Scientist: The target is peptide deformylase from unclassified Verrucomicrobiota: MSRQKKDKKATTKPLEVVKYGHPALRSKGRKIEKIDESILTLAEEMIETMYEEDGCGLAAHQVGRSVQLAVIDVMPAFEDRPSRAWVGGREIEVGSLMPLVMINPEIHAVGDERTIETEGCLSMPGLHNEVERPARVRVVCQDIDGSTLDFEAEGLLSRAAQHEVDHLHGILFIDYLSPETLAEHQPLLRKFQAKSFPF

The starting minibinder is: MDVVEALYRLATEAGRMANSISDPEERRRYYMKEHVLNLLLLSLLADSLTEEKFRRLREILVDLGFPEEELDMVEEAWRKEMAQ

This is the structural model for those sequences.
């Protein structure tokens, strides 16, 4: 989700966010077999890019890299869209996970409760819609040191994790919209396609 | 000193510093410092912080420019708690 505006003094960002129509957004992410310096550098650059674009999450696919890496920070939005997180059955402060790095994440719904909330995407600026998703999820992933992180989440963190993991499999949030609702967004989507690639 | 409280405060400070810094490279380093300090904290809370994990994460923090004196204090506090 985008924020108001960023500091104008530093206009350079490490990575460019690709827009709807770019082939990477529909590709299947490769599993990261070795967490080496290139992956660490990519995570660092993605975190900075996410903050510069005022997003709460960013997937590697959105910067043209088809690998299973995503980053999240829900704290800037915490007051308006709260989150909860658990590690080992114990609730923790969400901020202690942020900025979150998820390498090779797997995600599973926990329970049957669902929520409907508005989503946006840095790859589709100005496009927003409500999306229904599981309220609570369990995420199992690796961190930059190769160790396993296994947590459950509710609220914005749960939704952001599902949104970003979808990206790693070429799934966009507009894929959940009815044909009628999607049609309302087509003029904007066609604008992105025309700018991203003439093909 | 309470190592959990120390790590929480150090990570929060790194994030706050990053939010006030205009140079992109320096800002990026503070964001990564925050992440690594939170990873240490989470490992400690989950009772999964090993000597190997601490050493690896310490090396990353030093490479990011985190003061070694502060890391020495954190390490000393961690070892005192392990001795209890």
């Amino acid at each position: 989700m985008s924020r108001q505006k960023k500091d104008k003094k530093a206009t350079t960002k490490p990575l460019e966010v690709v827009k709807y129509g770019h082939p990477a957004l529909r590709s299947k992410g490769r599993k990261i077999e070795k967490i080496d310096e290139s992956i660490l550098t990519l995570a660092e650059e993605m975190i900075e890019t996410m903050y510069e674009e005022d997003g709460c999450g960013l997937a590697a696919h959105q910067v043209g890299r088809s690998v299973q890496l995503a980053v999240i920070d829900v704290m800037p939005a915490f007051e308006d869209r709260p989150s909860r997180a658990w590690v080992g059955g114990r609730e923790i402060e969400v901020g202690s996970l942020m900025p979150l790095v998820m390498i090779n994440p797997e995600i599973h719904a926990v329970g049957d409760e669902r929520t409907i909330e508005t989503e946006g995407c840095l790859s589709m600026p100005g496009l927003h819609n409500e999306v229904e998703r599981p309220a609570r999820v369990r995420v199992v992933c690796q961190d930059i040191d190769g160790s396993t992180l296994d947590f459950e989440a509710e609220g914005l963190l749960s939704r952001a994790a599902q949104h970003e993991v979808d990206h790693l499999h070429g799934i966009l949030f507009i894929d959940y919209l009815s044909p009628e609702t999607l049609a309302e967004h087509q003029p904007l989507l066609r604008k992105f396609q025309a700018k991203s690639f003439p093909f | 000193m309470d190592v959990v409280e120390a790590l929480y405060r150090l990570a929060t400070e790194a994030g706050r510093m990053a939010n006030s810094i205009s140079d992109p490279e320096e800002r990026r380093r503070y964001y990564m410092k925050e992440h690594v300090l939170n990873l240490l904290l989470l490992s400690l809370l989950a009772d999964s912080l090993t000597e190997e994990k601490f050493r690896r994460l310490r090396e990353i923090l030093v490479d990011l420019g985190f003061p070694e004196e502060e890391l020495d204090m954190v390490e000393e506090a961690w070892r005192k708690e392990m001795a209890q």

Colleague: All structures and binding effects here are computed predictions, not laboratory measurements.

Scientist: Binder Tyr8 hydrogen-bonds to target Glu93, and binder Glu34 rests against target Pro99. Would I regret ordering Tyr8→Ile with Glu34→Lys?

Colleague: Probably; predicted binding gets worse, and the variant has no reliable placement on the target. Isoleucine cannot supply that hydrogen bond, though the charge reversal could also matter.

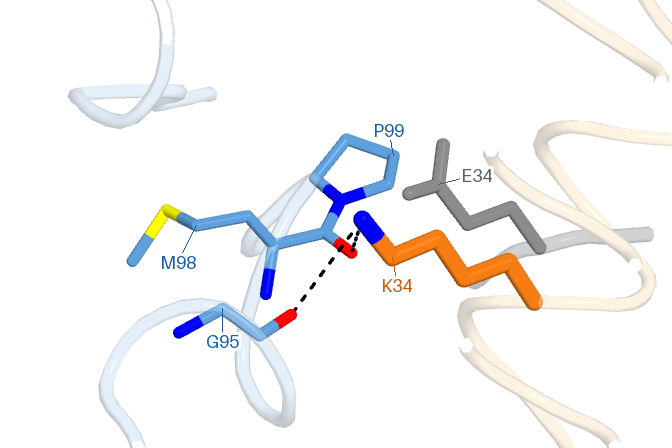
Glu34→Lys near target Gly95, Met98 and Pro99, with the old side chain gray, the new orange and target residues blue. In every panel, a dashed line is a polar contact in that particular model; the text follows the consensus of the predictions, so the two can differ.

Scientist: Met32 contacts target Ala43 and Glu44, and Leu39 contacts target Asp143. Is Met32→Gln with Leu39→Ala beneficial, detrimental or neutral?

Colleague: Detrimental, as modelled. The docking is uncertain. Both swaps remove nonpolar surface, but their effects can't be separated here.

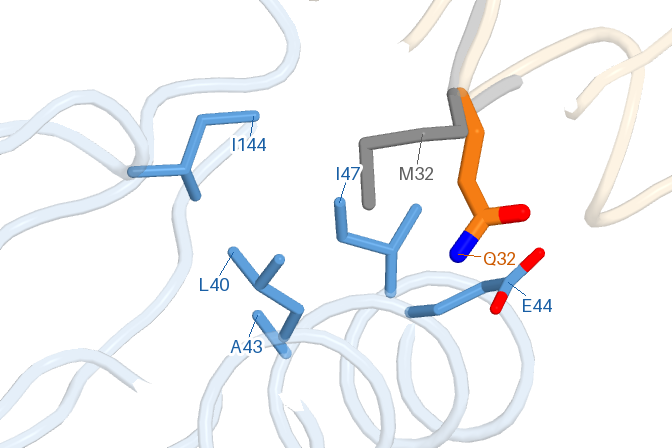
Met32→Gln, overlaid on the earlier pose, near target Ala43, Glu44 and Ile144.

Scientist: Do Arg28→Gln, Glu34→Leu and Arg56→Tyr improve on the start? On the target, Arg28 meets Glu44, Glu45 and Glu48, while the other two touch Pro99 and Asp145, respectively.

Colleague: No, it's a predicted step backward, with no dependable pose. Removing two positive charges facing acidic residues plausibly costs attraction.

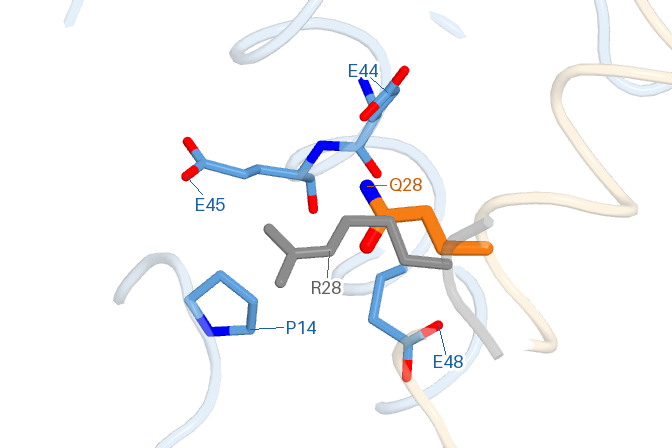
Arg28→Gln near target Glu44, Glu45 and Glu48.

Scientist: Asn38 hydrogen-bonds to the target backbone at Gly95 and Met98, and Arg56 lies against target Asp145. Would Asn38→Ala with Arg56→Pro be worth keeping?

Colleague: No, modelled binding declines, and the contacts are unresolved. Alanine's side chain cannot make those bonds, and proline may disrupt the binder's third helix.

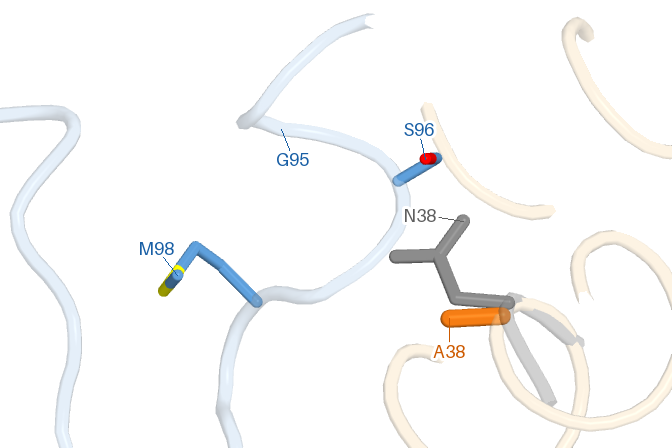
Asn38→Ala, overlaid on the earlier pose, near target Gly95, Ser96 and Met98.

Scientist: Ala46 and Ile60 only graze target Val87 and Ile144, respectively. Would I regret Ala46→Val with Ile60→Phe?

Colleague: Probably; binding is expected to weaken. No trustworthy pose emerges, so crowding by the larger side chains is only a guess.

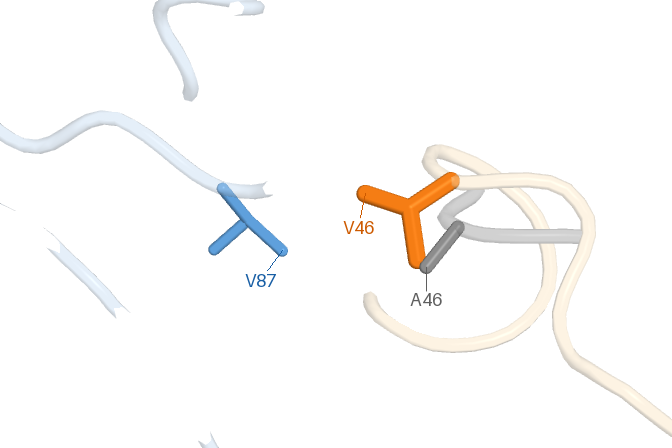
Ala46→Val beside target Val87.

Scientist: How would you label Asn38→Tyr with Leu57→Val? Asn38 touches target Ser96 besides making its backbone bonds, and Leu57 meets target Asp145.

Colleague: Detrimental in the prediction, so the start remains the working design. The placement is unclear, but tyrosine may be too large to reproduce asparagine's bonding geometry.

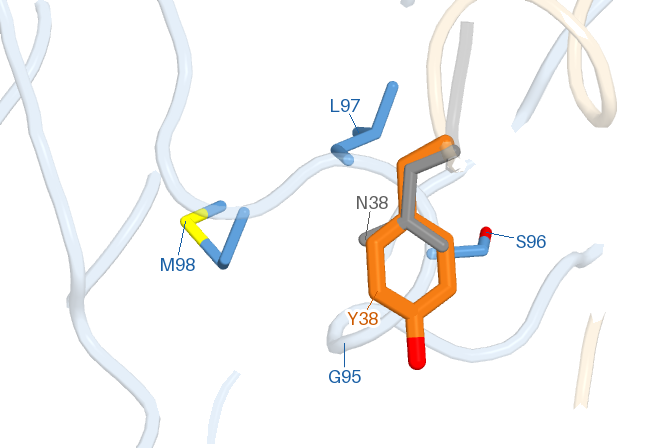
Asn38→Tyr, overlaid on the earlier pose, near target Gly95, Ser96 and Met98.

Scientist: Is the variant with Tyr8→Lys, Arg29→Lys and Leu42→Val an improvement? Tyr8 bonds to target Glu93, Arg29 has no consistent partner, and Leu42 contacts target Leu97.

Colleague: Yes, a large predicted improvement, and it becomes the working design. Lys8 forms a salt bridge with target Glu93, Val42 nestles against target Val87, Ser96 and Leu97, and Ile60 settles onto target Ile144 and Asp145. Charge pairing and a closer fit may both contribute.

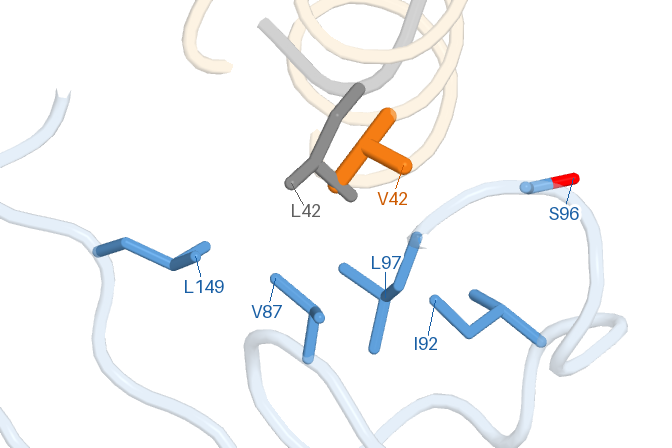
Leu42→Val among target Val87, Ile92, Ser96 and Leu97.

Scientist: Would Val42→Leu with Arg56→Lys be worth keeping? Val42 occupies that mostly nonpolar patch, and Arg56 now hydrogen-bonds to the backbone of target Asp145.

Colleague: No, predicted binding declines sharply. Leu42 touches target Val87 and Ile92 but loses Ser96 and Leu97. Lys56 only brushes target Asp145, and Ile60 loses its contact there. Either site could account for the drop.

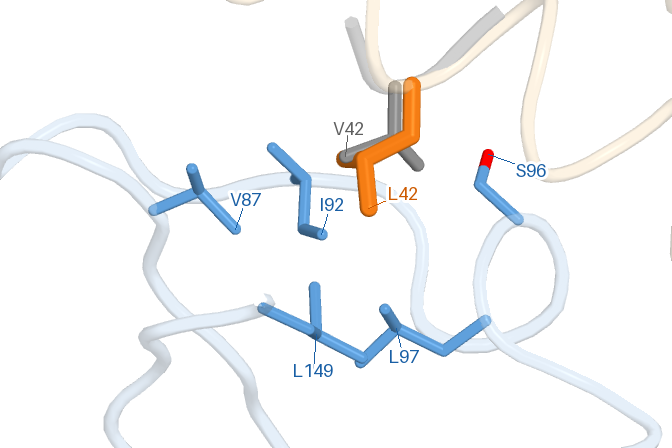
Val42→Leu among target Val87, Ile92, Ser96 and Leu97.

Scientist: Arg27 forms salt bridges with target Glu48 and Glu52, Leu45 skims target Arg90, and Lys53 hydrogen-bonds to target Ser147. Would I regret Arg27→Lys, Leu45→Met and Lys53→Gln?

Colleague: Probably; computed binding gets much worse. Met45's backbone bonds to target Arg90 and Gln53 bonds to target Asp145, but Lys27 loses both bridges. Arginine's longer, forked side chain may span two glutamates better than lysine can.

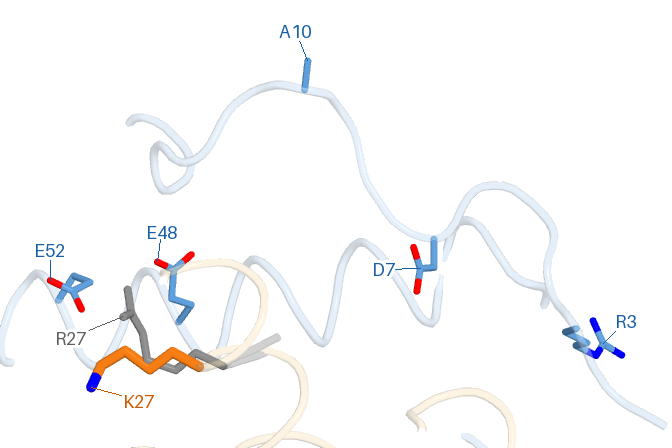
Arg27→Lys near target Glu48 and Glu52.

Scientist: Choose a label for Lys8→Phe, Asn38→Phe and Val42→Leu. On the target, the current residues engage Glu93, the Gly95 and Met98 backbone, and the Val87 patch, respectively.

Colleague: Strongly detrimental, as predicted, with no credible docking. Phenylalanine offers neither a charge nor asparagine's amide, so two polar anchors probably disappear together.

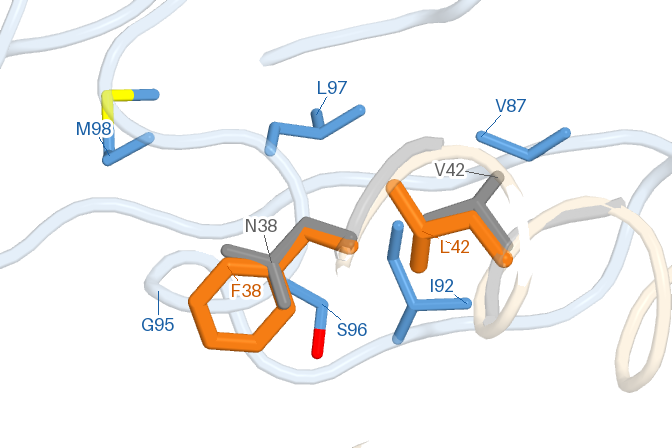
Val42→Leu and Asn38→Phe, overlaid on the earlier pose, near target Val87, Gly95, Leu97 and Met98.

Scientist: Does Glu34→Gln with Arg55→Gln beat the working design? Glu34 sits against target Pro99, while Arg55 makes no lasting target contact.

Colleague: Yes, predicted binding improves, and both carry forward. Gln34 still touches target Pro99, Gln55 stays unengaged, and Arg56 loses its bond to target Asp145. The contacts don't explain the gain; shedding a negative charge near an acidic surface might.

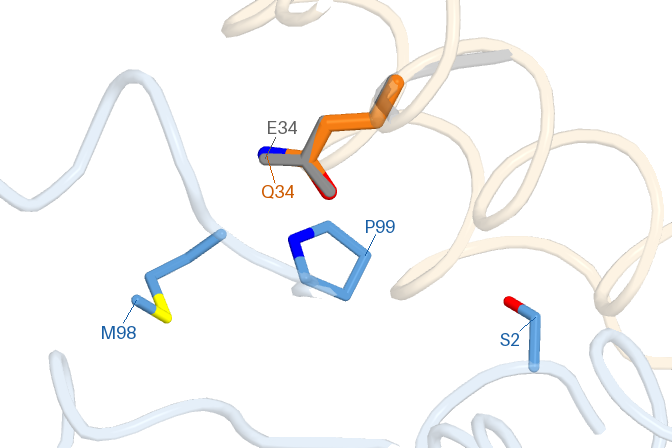
Glu34→Gln near target Met98 and Pro99.

Scientist: Neither Lys33, in the binder's second helix, nor Phe66, in a loop, consistently touches the target. Are Lys33→Met and Phe66→Tyr worth adopting?

Colleague: Yes, modelled binding improves, so both join the working design. Neither new residue engages the target, leaving the gain unexplained.

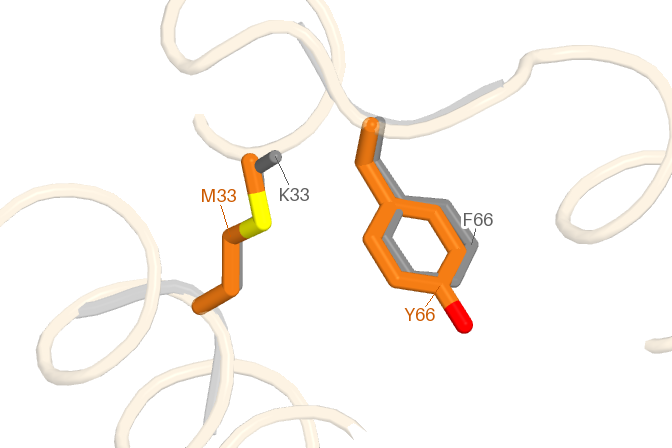
Lys33→Met and Phe66→Tyr, with no target residue close enough to draw.

Scientist: Would I regret Arg27→Lys, Asn38→Phe and Ala46→Leu? Arg27 bridges the two target glutamates, Asn38 holds the target backbone, and Ala46 grazes target Val87.

Colleague: Probably; expected binding is far worse, and the pose is uncertain. The first two swaps each appear in earlier losing variants, suggesting that those polar contacts matter, though neither is isolated.

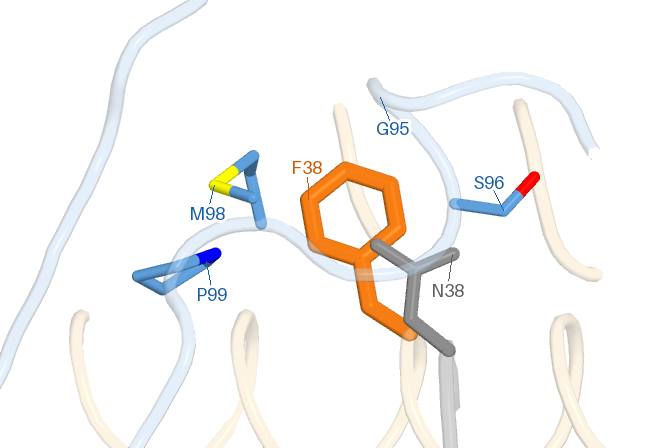
Asn38→Phe near target Gly95, Ser96 and Met98.

Scientist: Starting from those same contacts at positions 27 and 46, what label fits Arg27→Glu with Ala46→Ile?

Colleague: Detrimental, by prediction. Ile46 rests on target Val87, but Glu27 puts negative charge beside target Glu48 and Glu52, probably replacing attraction with repulsion. Binder His35 and Val42 also lose their packing against target Pro99 and Leu97, respectively.

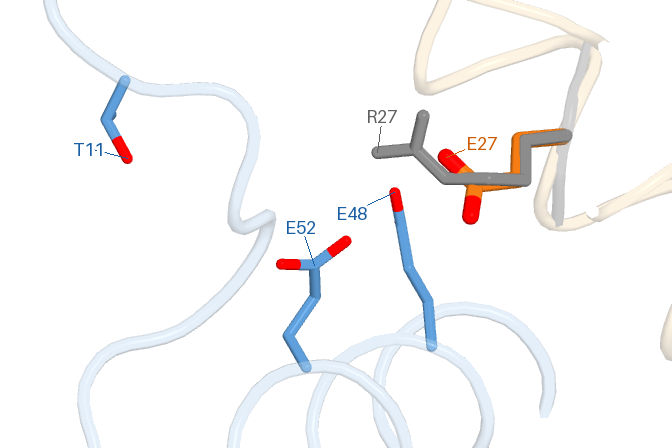
Arg27→Glu near target Glu48 and Glu52.

Scientist: Lys8 pairs with target Glu93, Val42 contacts target Val87, Ser96 and Leu97, and Ala46 just reaches target Val87. Are Lys8→Arg, Val42→Ile and Ala46→Ser an improvement?

Colleague: No, predicted binding is about on par, so the working design stays. Arg8 keeps the salt bridge, Ile42 keeps target Val87 and Ser96, and Ser46 remains peripheral. Preserving charge at 8 and branching near the backbone at 42 may suffice.

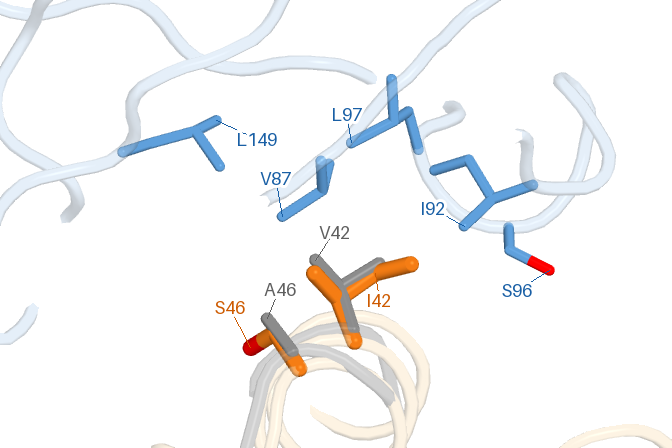
Val42→Ile and Ala46→Ser near target Val87, Ser96 and Leu97.

Scientist: Would Asn19→Lys, Leu39→Ala and Glu75→Gln be worth keeping? Only Leu39 has a regular partner, target Asp143; the others sit in the binder's first and fourth helices.

Colleague: Yes, computed binding improves, and all three carry forward. Ala39 hardly reaches target Asp143, Lys19 and Gln75 remain unengaged, and Arg56 gains a salt bridge with target Asp145. A more positive binder may suit this acidic surface. Leu39→Ala also appears in a losing variant, so its own contribution is unclear.

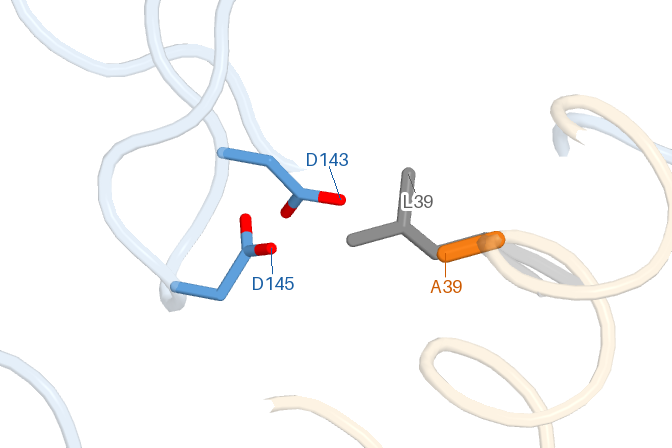
Leu39→Ala near target Asp143 and Asp145.

Scientist: Tyr31 lies against target Ile47 and Tyr51, while binder Ala39 and Leu41 brush target Asp143 and Ser96. Would I regret Tyr31→Phe, Ala39→Gly and Leu41→Ile?

Colleague: Probably; modelled binding gets worse. The binder shifts, Phe31 meets target Ala43, Glu44, Ile47 and Ile144, and Arg27 loses both bridges, although Arg28 gains one with target Glu37. Gly39 loses contact and Ile41 stays marginal. The missing hydroxyl or a helix loosened by glycine could underlie the shift.

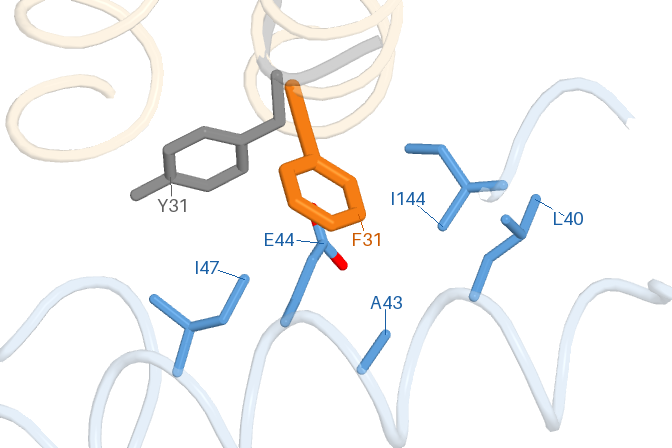
Tyr31→Phe, with the old binder overlaid on the new pose, near target Ala43, Glu44, Ile47 and Ile144.

Scientist: His35 hydrogen-bonds to the target's Asp143 and Pro99 backbone. Leu45's backbone bonds to target Arg90, and Ile60 contacts target Ile144 and Asp145. Which label fits His35→Phe, Leu45→Ile and Ile60→Val?

Colleague: Strongly detrimental in the prediction. Phe35 retains packing against target Pro99, Val101 and Ile144 but loses both hydrogen bonds. Ile45 adds target Ile92, Val60 loses target Asp145, and Lys53 gains a bridge to target Asp143. The gains apparently cannot offset the losses, with histidine's bonds the likeliest cost.

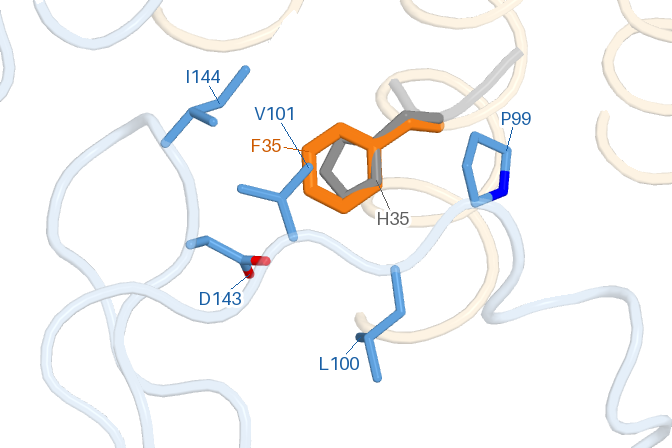
His35→Phe near target Pro99, Val101, Asp143 and Ile144.

Scientist: Which design comes out best overall?

Colleague: The one carrying Tyr8→Lys, Asn19→Lys, Arg29→Lys, Lys33→Met, Glu34→Gln, Leu39→Ala, Leu42→Val, Arg55→Gln, Phe66→Tyr and Glu75→Gln. It is predicted to bind far better than the start, with a confidently modelled interface: MDVVEALKRLATEAGRMAKSISDPEERRKYYMMQHVLNALLVSLLADSLTEEKFQRLREILVDLGYPEEELDMVQEAWRKEMAQ

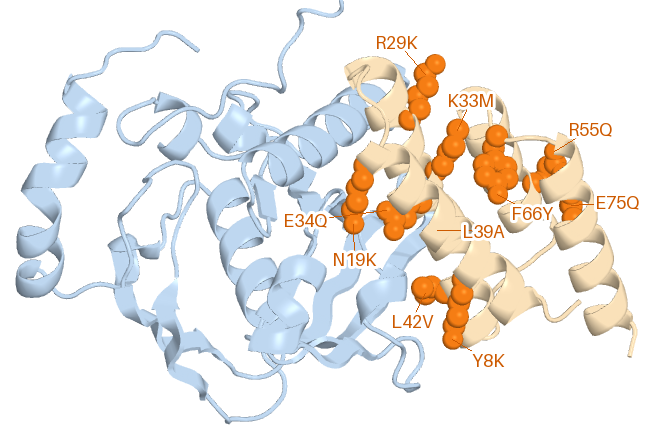
The final complex, with the target pale blue, the binder pale orange and side chains that differ from the start as orange spheres.

Scientist: What does this target want from a binder?

Colleague: The predictions favor positive side chains facing its acidic residues: lysine or arginine at binder position 8 for target Glu93, Arg27 and Arg28 for the glutamates around target Glu48, and Arg56 for target Asp145.

The second helix carries most of the interface. There, the predictions favor His35 and Asn38 for hydrogen bonds to the target backbone, Tyr31 and Met32 for packing, neutral glutamine at 34, and valine or isoleucine at 42 beside target Val87. In the third helix, Lys53 bonds to target Ser147, while Leu57 and Ile60 cover the region around target Asp145.

They disfavor lysine or glutamate at 27, alanine or aromatics at 38, phenylalanine at 35 and leucine at 42. Because the swaps always come in groups, each single-position preference remains an inference.